Minibinder design against a bacterial Abi-like protein

The target was a bacterial Abi-like protein, possibly a single domain of it. Its binding site spanned helices and adjoining loops.

Target sequence: MKKALNIDQQIAKLKSHGMEFDNEEKAKEILLDIGYYRLGFYSFPFETTFPRINNRDHKLKKGTTFKSVYDLYEFDTKLRRILLNALDRIEVNIRTQIIYTVSNYYTDSPTWFANPDIMKSDFISNFDIMVYKAMQDNPIIKRHHQRYPDDKYPPAWKTIEFMTLGNIVSLYKSIKSERLKYIIAQHYGCSTGVFINYLDTIRVIRNRCAHGSCIYNISIPIGIKAIPANIDRDSRHNINGVIAVIKYILGTISKNRKEDLNNEIISTFKNIQSQETKKIVADCTKIII

Starting minibinder, 63 residues: MIDFTKFSTKELKELLFAVFDVIDAEGFDQDDYDKGILKDDPLAQLLFGISEEIQEILYENNQ

In silico complex, binder last:
């Protein structure tokens, strides 16, 4: 069992691994702010053994500075915030399209998400635990039940409004009608299969961004479909491919917002101060600005 | 083998929706097909095969 290290001991340990410091007082502030263990996620690509995961000695490449490692942390943090903003807009649009399209397809079923003729049985049987329980403290949901105590659920346009992106992805996949799934996917220029692949990609990146997880080195286990997002063969599993999906979907919503996203991403890459960090980012992301 | 490229965009969309109507009536679903669950069902293989080919042509026509 390893003992906790105070800040001075953490600095000494980083030095023993080969990290150089220009400003130790600033480094102490940063370690207190983000934590020693979290910093390790961003020092990893600076290790001499990188990309090896097993039997690491934690020795850093000669000339590795604390500032270069922190510059990578800052880049990743800014990129997460930029992508989350785009993902929020995509989520609202997809939710609206699903609600509108399905509700107008089945006009006699205002709670279509709970209708066994419309939705797969697995979705319906798990709905209360996996979806509805989380929204029962919402004042709007509470008010509906107070006013209509016999309603099991509010109508789709109220209930689905408070679903998470993960819930929306599950909802879409659980629609029985392939015709209807295709109509929704075509709004985004996708086949049903491609749209599902892109939704899964968006769900993964949104969850990592929301939890503050590293994204510069994300690896998507299932390959991202290249068309229609025009994803390079070398980018079917990495952050470059994920960004291409986000840009593509956002572009079906708004060309201006897609261009704004692109400019923000370019700015984030250009604002990296350390040349060593620029090289690490280019190698990990496969994005060269 | 039917050459779907000889049909208009309108004709292909009409056919695609007719294929989807049969898929829906049979209770088949794209996710099961993609996972290989329906690999031994010749009707499912035919219907999804046709739908995917038509969708690819419609995508190319829209470029």
């Amino acid at each position: 069992m390893k003992k906790a290290l105070n800040i001075d001991q953490q600095i000494a340990k980083l030095k023993s691994h080969g990290m150089e410091f220009d400003n130790e007082e600033k480094a102490k502030e940063i370690l207190l702010d983000i934590g020693y263990y979290r910093l390790g996620f961003y020092s990893f690509p600076f290790e001499t053994t990188f990309p090896r995961i097993n039997n690491r000695d934690h020795k850093l490449k000669k000339g590795t500075t604390f500032k270069s490692v922190y510059d990578l942390y800052e880049f990743d943090t800014k990129l997460r915030r930029i992508l989350l903003n785009a993902l929020d807009r995509i989520e609202v649009n997809i939710r609206t399209q699903i609600i509108y399209t399905v509700s107008n397809y089945y006009t006699d079923s205002p709670t279509w998400f709970a209708n066994p003729d419309i939705m797969k049985s697995d979705f319906i049987s798990n709905f209360d635990i996996m979806v509805y329980k989380a929204m029962q403290d919402n004042p709007i949901i509470k008010r509906h039940h107070q006013r209509y105590p016999d309603d099991k659920y509010p109508p789709a346009w109220k209930t689905i409004e408070f679903m998470t992106l993960g819930n929306i992805v599950s909802l879409y996949k659980s629609i029985k009608s392939e015709r209807l799934k295709y109509i929704i996917a075509q709004h985004y220029g996708c086949s049903t299969g491609v749209f599902i692949n892109y939704l899964d990609t968006i769900r993964v990146i949104r969850n990592r961004c929301a939890h503050g997880s590293c994204i510069y080195n994300i690896s998507i286990p299932i390959g991202i479909k290249a068309i229609p997002a025009n994803i390079d063969r070398d980018s079917r599993h990495n952050i470059n491919g994920v960004i291409a999906v986000i840009k593509y979907i956002l572009g079906t919503i708004s060309k201006n917002r897609k261009e704004d996203l692109n400019n923000e991403i370019i700015s984030t890459f250009k604002n990296i101060q350390s040349q060593e960090t620029k090289k690490i980012v280019a190698d990990c992301t496969k994005i060269i600005i | 083998m039917i050459d779907f490229t000889k049909f208009s965009t309108k004709e292909l969309k009409e056919l695609l929706f007719a294929v989807f109507d049969v898929i829906d009536a049979e209770g088949f679903d794209q996710d099961d097909y993609d996972k290989g669950i329906l690999k031994d069902d010749p009707l499912a293989q035919l219907l999804f095969g046709i739908s995917e080919e038509i969708q690819e042509i419609l995508y190319e026509n829209n470029q």

All structures and binding effects here were computed predictions, not measurements. Residues numbered above 100 belong to the target, and the rest to the binder.

In the starting model, binder helix 1 laid Leu16, Phe17, Phe20 and Ile23 across a patch formed by target Glu178, Arg179, Tyr182 and Ile183. Binder Asp21 and Asp29 formed salt bridges with target Arg179 and Lys120, respectively. Asp24, Gln30, Gln55 and Tyr59 completed the binder's side of the interface. Each trial mutated the reference, meaning the best design so far, and was compared with it.

Trial 1. F28Y with F48K was predicted to be affinity-reducing. Loop residue Phe28 had only grazed target Glu178, and Phe48 in helix 3 had no consistent target contact. The variant could not be placed reliably, and the old contacts did not explain the loss.

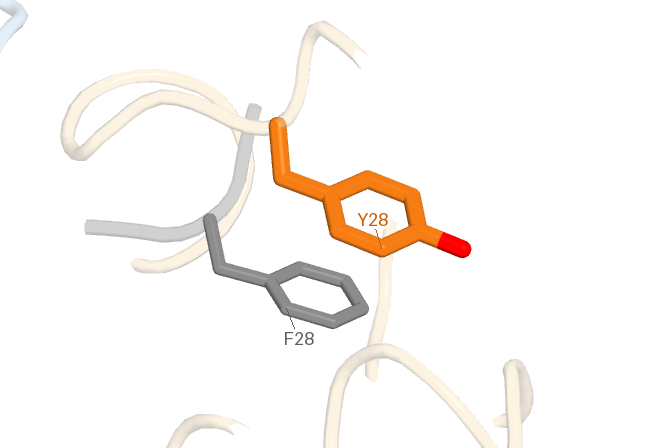
F28Y, with no target residue near enough to draw; close-ups show the old side chain in gray, the new in orange and target residues in blue. These views use one predicted model apiece and draw its polar contacts as dashes; the text counts only contacts that most of the models share.

Trial 2. D24Y with F48K. Predicted outcome: loss of affinity. Asp24 in helix 1 had hydrogen-bonded to target Ser177 and the Glu178 backbone. A bulky ring may have suited that polar spot poorly, but the variant's pose was uncertain and F48K could also have contributed.

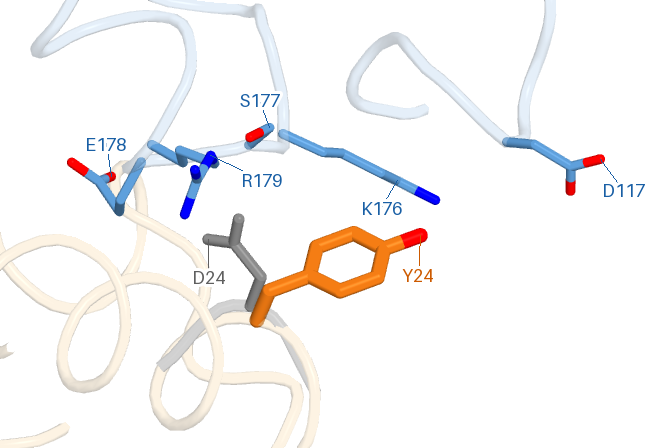
D24Y overlaid on the reference pose, near target Lys176, Ser177, Glu178 and Arg179.

Trial 3. The binder with F17W and F20D was predicted to underperform the reference. Both helix 1 phenylalanines had rested against target Arg179 and Tyr182, with Phe20 also meeting Glu178. No dependable pose emerged. Aspartate plausibly sacrificed nonpolar packing and repelled Glu178, while tryptophan may have been too large.

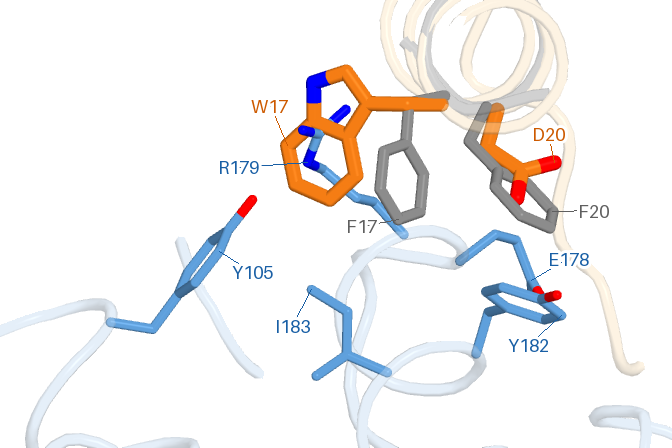
F17W and F20D overlaid on the reference pose, near target Glu178, Arg179, Tyr182 and Ile183.

Trial 4. Predicted binding by the F20R, D29Q variant trailed that of the reference. The mutations removed the ring lying against target Tyr182 and the loop charge paired with target Lys120. Either could have mattered, and the new contacts could not be established.

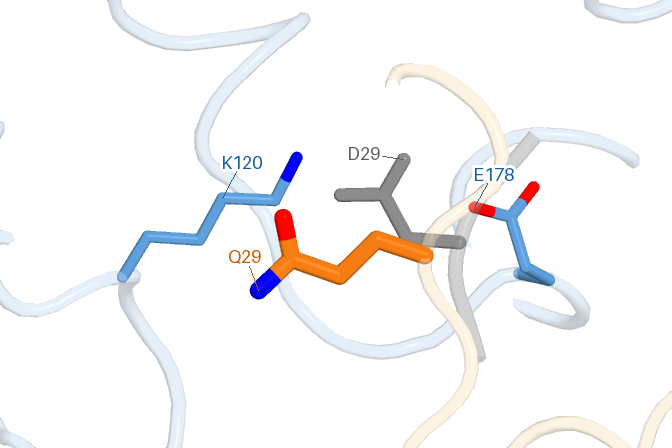
D29Q overlaid on the reference pose, with target Lys120 and Glu178.

Trial 5. With D21W and D29W, computed binding came out weaker than for the reference. Large neutral rings replaced the acids that had paired with target Arg179 and Lys120. Lost attraction or added bulk may have been responsible, though the pose was too uncertain to tell.

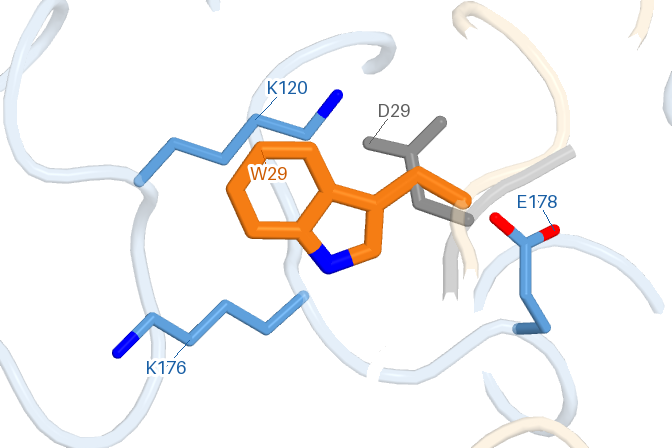
D29W with target Lys120, Lys176 and Glu178.

Trial 6. D29K was predicted to be roughly affinity-neutral. Asp29 had sat near both target Lys120 and Glu178, so reversing its charge may have exchanged one attraction and repulsion for another. No reliable pose was available to check this. The starting design remained the reference.

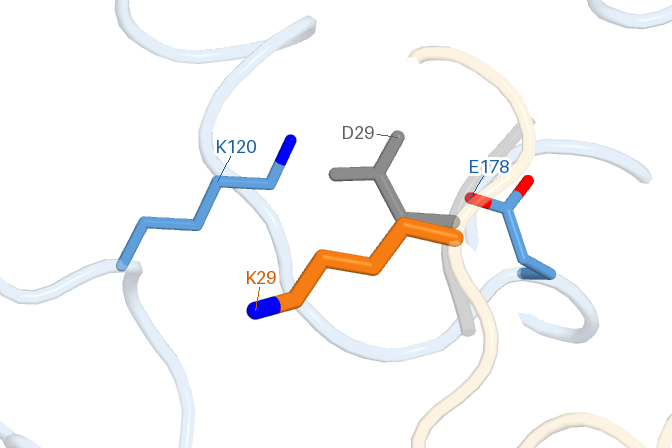
D29K with target Lys120 and Glu178.

Trial 7. F17Q with D24H. Predicted outcome: loss of affinity. Phe17 had covered target Arg179, Tyr182 and Ile183, while Asp24 had bonded to Ser177 and Glu178. Glutamine offered less nonpolar surface and histidine more bulk, but the variant's placement, and thus the cause, stayed unresolved.

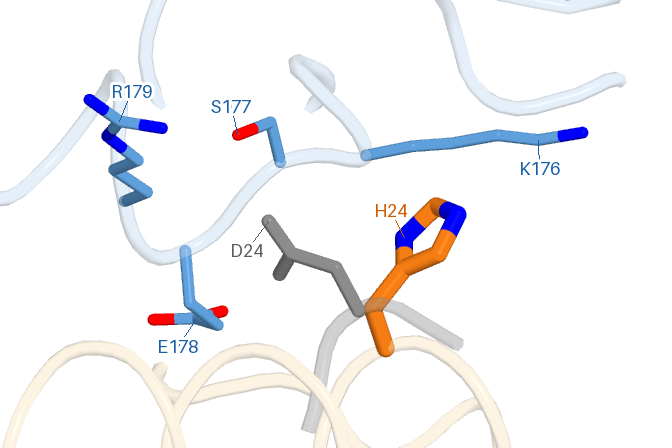
D24H with target Lys176, Ser177, Glu178 and Arg179.

Trial 8. The binder with D34S and N62S was predicted to outbind the reference by a wide margin, and replaced it. Position 34 in helix 2 only brushed target Gly193 before and after, and position 62 in helix 3 never held a steady contact. Elsewhere, binder Gln30 reached target Ile196, Asp31 gained a salt bridge with Lys173, and Asp29 no longer sat close to Glu178. The Phe17 contact with Ile183 and the Asp24 hydrogen bond to Ser177 were lost. Helix 2 may have settled more favorably, but neither mutation could be credited alone.

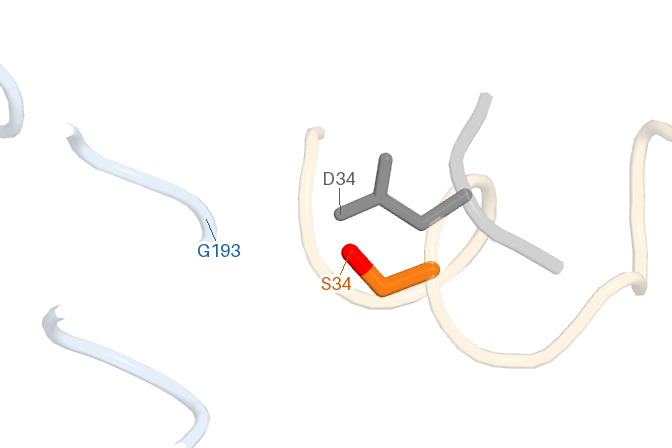
D34S with target Gly193.

Trial 9. Predicted binding by the D24E, L58Y variant fell far behind that of the reference. Glu24 kept the aspartate's contacts with target Ser177 and Glu178, and position 58 in helix 3 still only skimmed Tyr182. Binder Asp31 lost contact with target Ile196, while Lys35 moved away from the like-charged Lys173. These small shifts did not explain so large a loss.

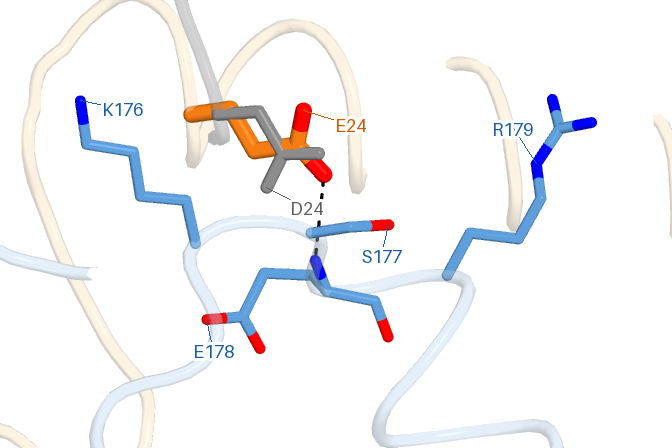
D24E with target Lys176, Ser177, Glu178 and Arg179.

Trial 10. With F20Q and Q55M, modelled binding came out much weaker than for the reference. Gln20 still met target Glu178, Arg179 and Tyr182, but an amide was probably a poor substitute for an aromatic face. In helix 3, Met55 stayed against Tyr182 and Ser191 but lacked the glutamine's hydrogen bond to the Thr192 backbone. The two effects were not separated.

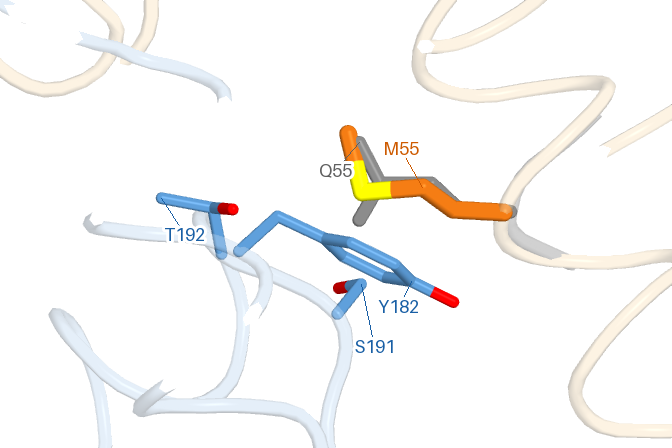
Q55M with target Tyr182, Ser191 and Thr192.

Trial 11. D24N with D29E was predicted to be strongly affinity-reducing. Asn24 gave up packing against target Ser177 and Glu178, kept the Glu178 backbone hydrogen bond and added one to the Lys176 backbone. Glu29 preserved the Lys120 salt bridge. Binder Tyr59 gained contact with target Gly189, and Asp31 lost Ile196. The contacts offered no clear cause.

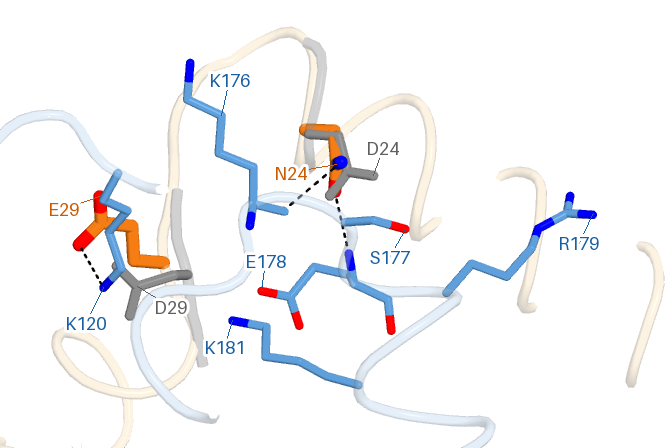
D24N and D29E with target Lys120, Lys176, Ser177 and Glu178.

Trial 12. F17L with F20R. Predicted outcome: a large loss of affinity. Both rings that had covered target Arg179 and Tyr182 were gone, and the variant had no trustworthy pose. Reduced packing and a new positive charge near Arg179 were plausible causes.

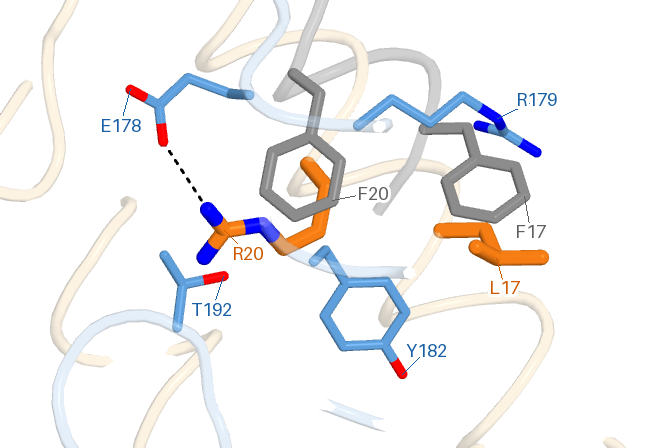
F17L and F20R with target Glu178, Arg179, Tyr182 and Thr192.

Trial 13. The binder with D24S was predicted to outbind the reference, and was carried forward. Ser24 hydrogen-bonded to the backbones of target Lys176 and Glu178, without the aspartate's packing. Binder Phe17 regained Ile183, while Gln55 lost Ser191 and Thr192, and Tyr59 lost Pro228. A small, neutral hydroxyl may have fitted better beside the acidic Glu178. Asn24 had bonded to the same residues in trial 11, so those bonds alone did not guarantee a gain.

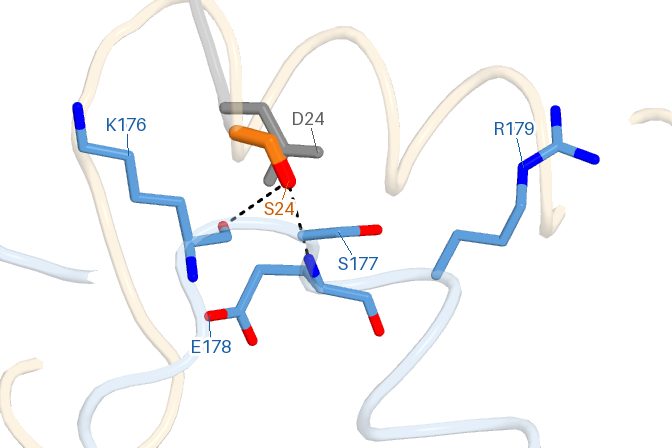
D24S with target Lys176, Ser177, Glu178 and Arg179.

Trial 14. Computed binding by the F28W, Q30S variant trailed that of the reference by far. Position 28 remained at the fringe of target Glu178. In helix 2, Ser30 kept the Thr192 contact and added a hydrogen bond to Glu178, but no longer reached Gly193 or Ile196. Binder Ile23 also lost Glu178. The shorter side chain may have cost useful packing, though tryptophan could have contributed.

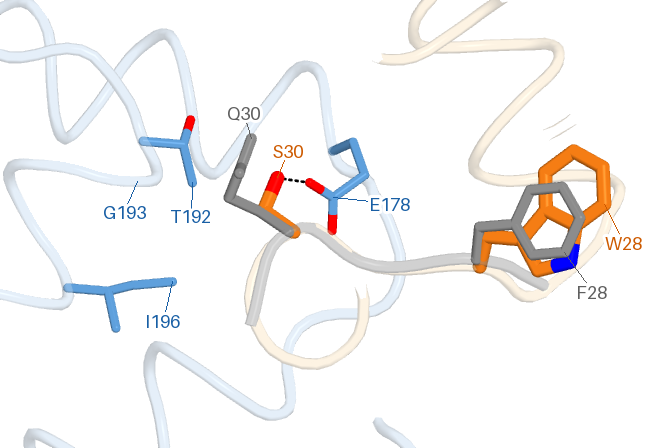
F28W and Q30S with target Glu178, Thr192, Gly193 and Ile196.

Trial 15. With E26N and N61R, predicted binding came out stronger than for the reference, and both mutations were kept. Neither position 26 in helix 1 nor position 61 in helix 3 consistently touched the target, before or after. The pair made the acidic binder less negative, but contacts did not explain the gain.

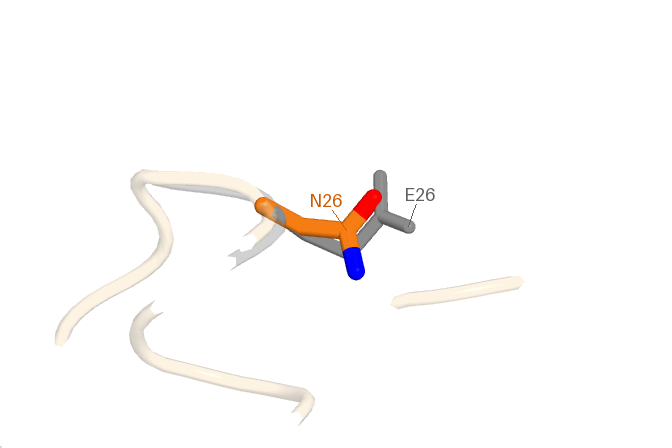
E26N, with no target residue near enough to draw.

Trial 16. L16F was predicted to be strongly affinity-reducing. Like the leucine, Phe16 in helix 1 lay against target Tyr182. However, binder Gln30 lost Ile196, and Asp31 lost its packing against Lys173 while also leaving the like-charged Asp200. The larger ring may have shifted the binder and loosened the contacts of helix 2.

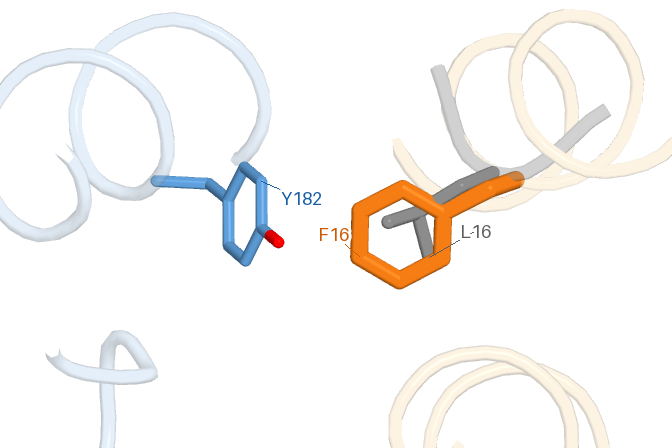
L16F with target Tyr182.

The best design came from trial 15 and carried D24S, E26N, D34S, N61R and N62S. It was predicted to bind far better than the start, with a confidently modelled interface.

Final sequence: MIDFTKFSTKELKELLFAVFDVISANGFDQDDYSKGILKDDPLAQLLFGISEEIQEILYERSQ

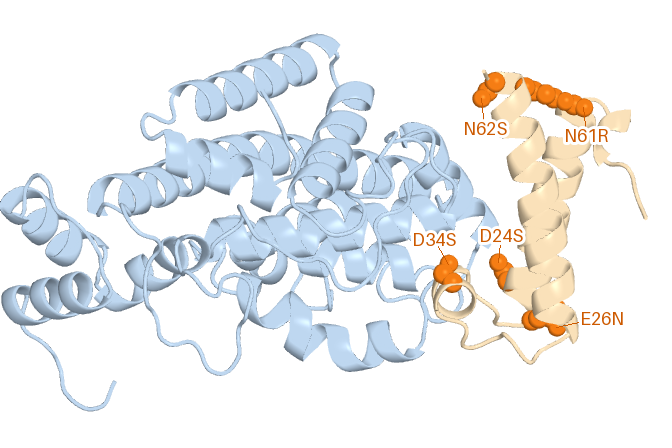
The final complex, with the target pale blue, the binder pale orange and side chains that differ from the start as orange spheres.

For this target, the predictions favored a nonpolar helix face against Glu178, Arg179, Tyr182 and Ile183, made of binder Leu16, Phe17, Phe20 and Ile23. Beside it, they favored a small serine at 24 bonding to the target backbone. The best design also kept acids at 21 and 29 facing target Arg179 and Lys120, although reversing the charge at 29 had made little difference in the starting design. A long polar Gln30 reached target Thr192, Gly193 and Ile196, while Asp31, Gln55 and Tyr59 met Lys173, Tyr182 and Ile227, respectively. Outside the main contacts, Ser34 with Ser62 and Asn26 with Arg61 were favored as pairs.

The clearest thing to avoid was enlarging Leu16 to phenylalanine. The predictions also disfavored replacing Phe17 or Phe20, placing larger side chains at 24 and shortening Gln30, though each was tested only alongside another mutation.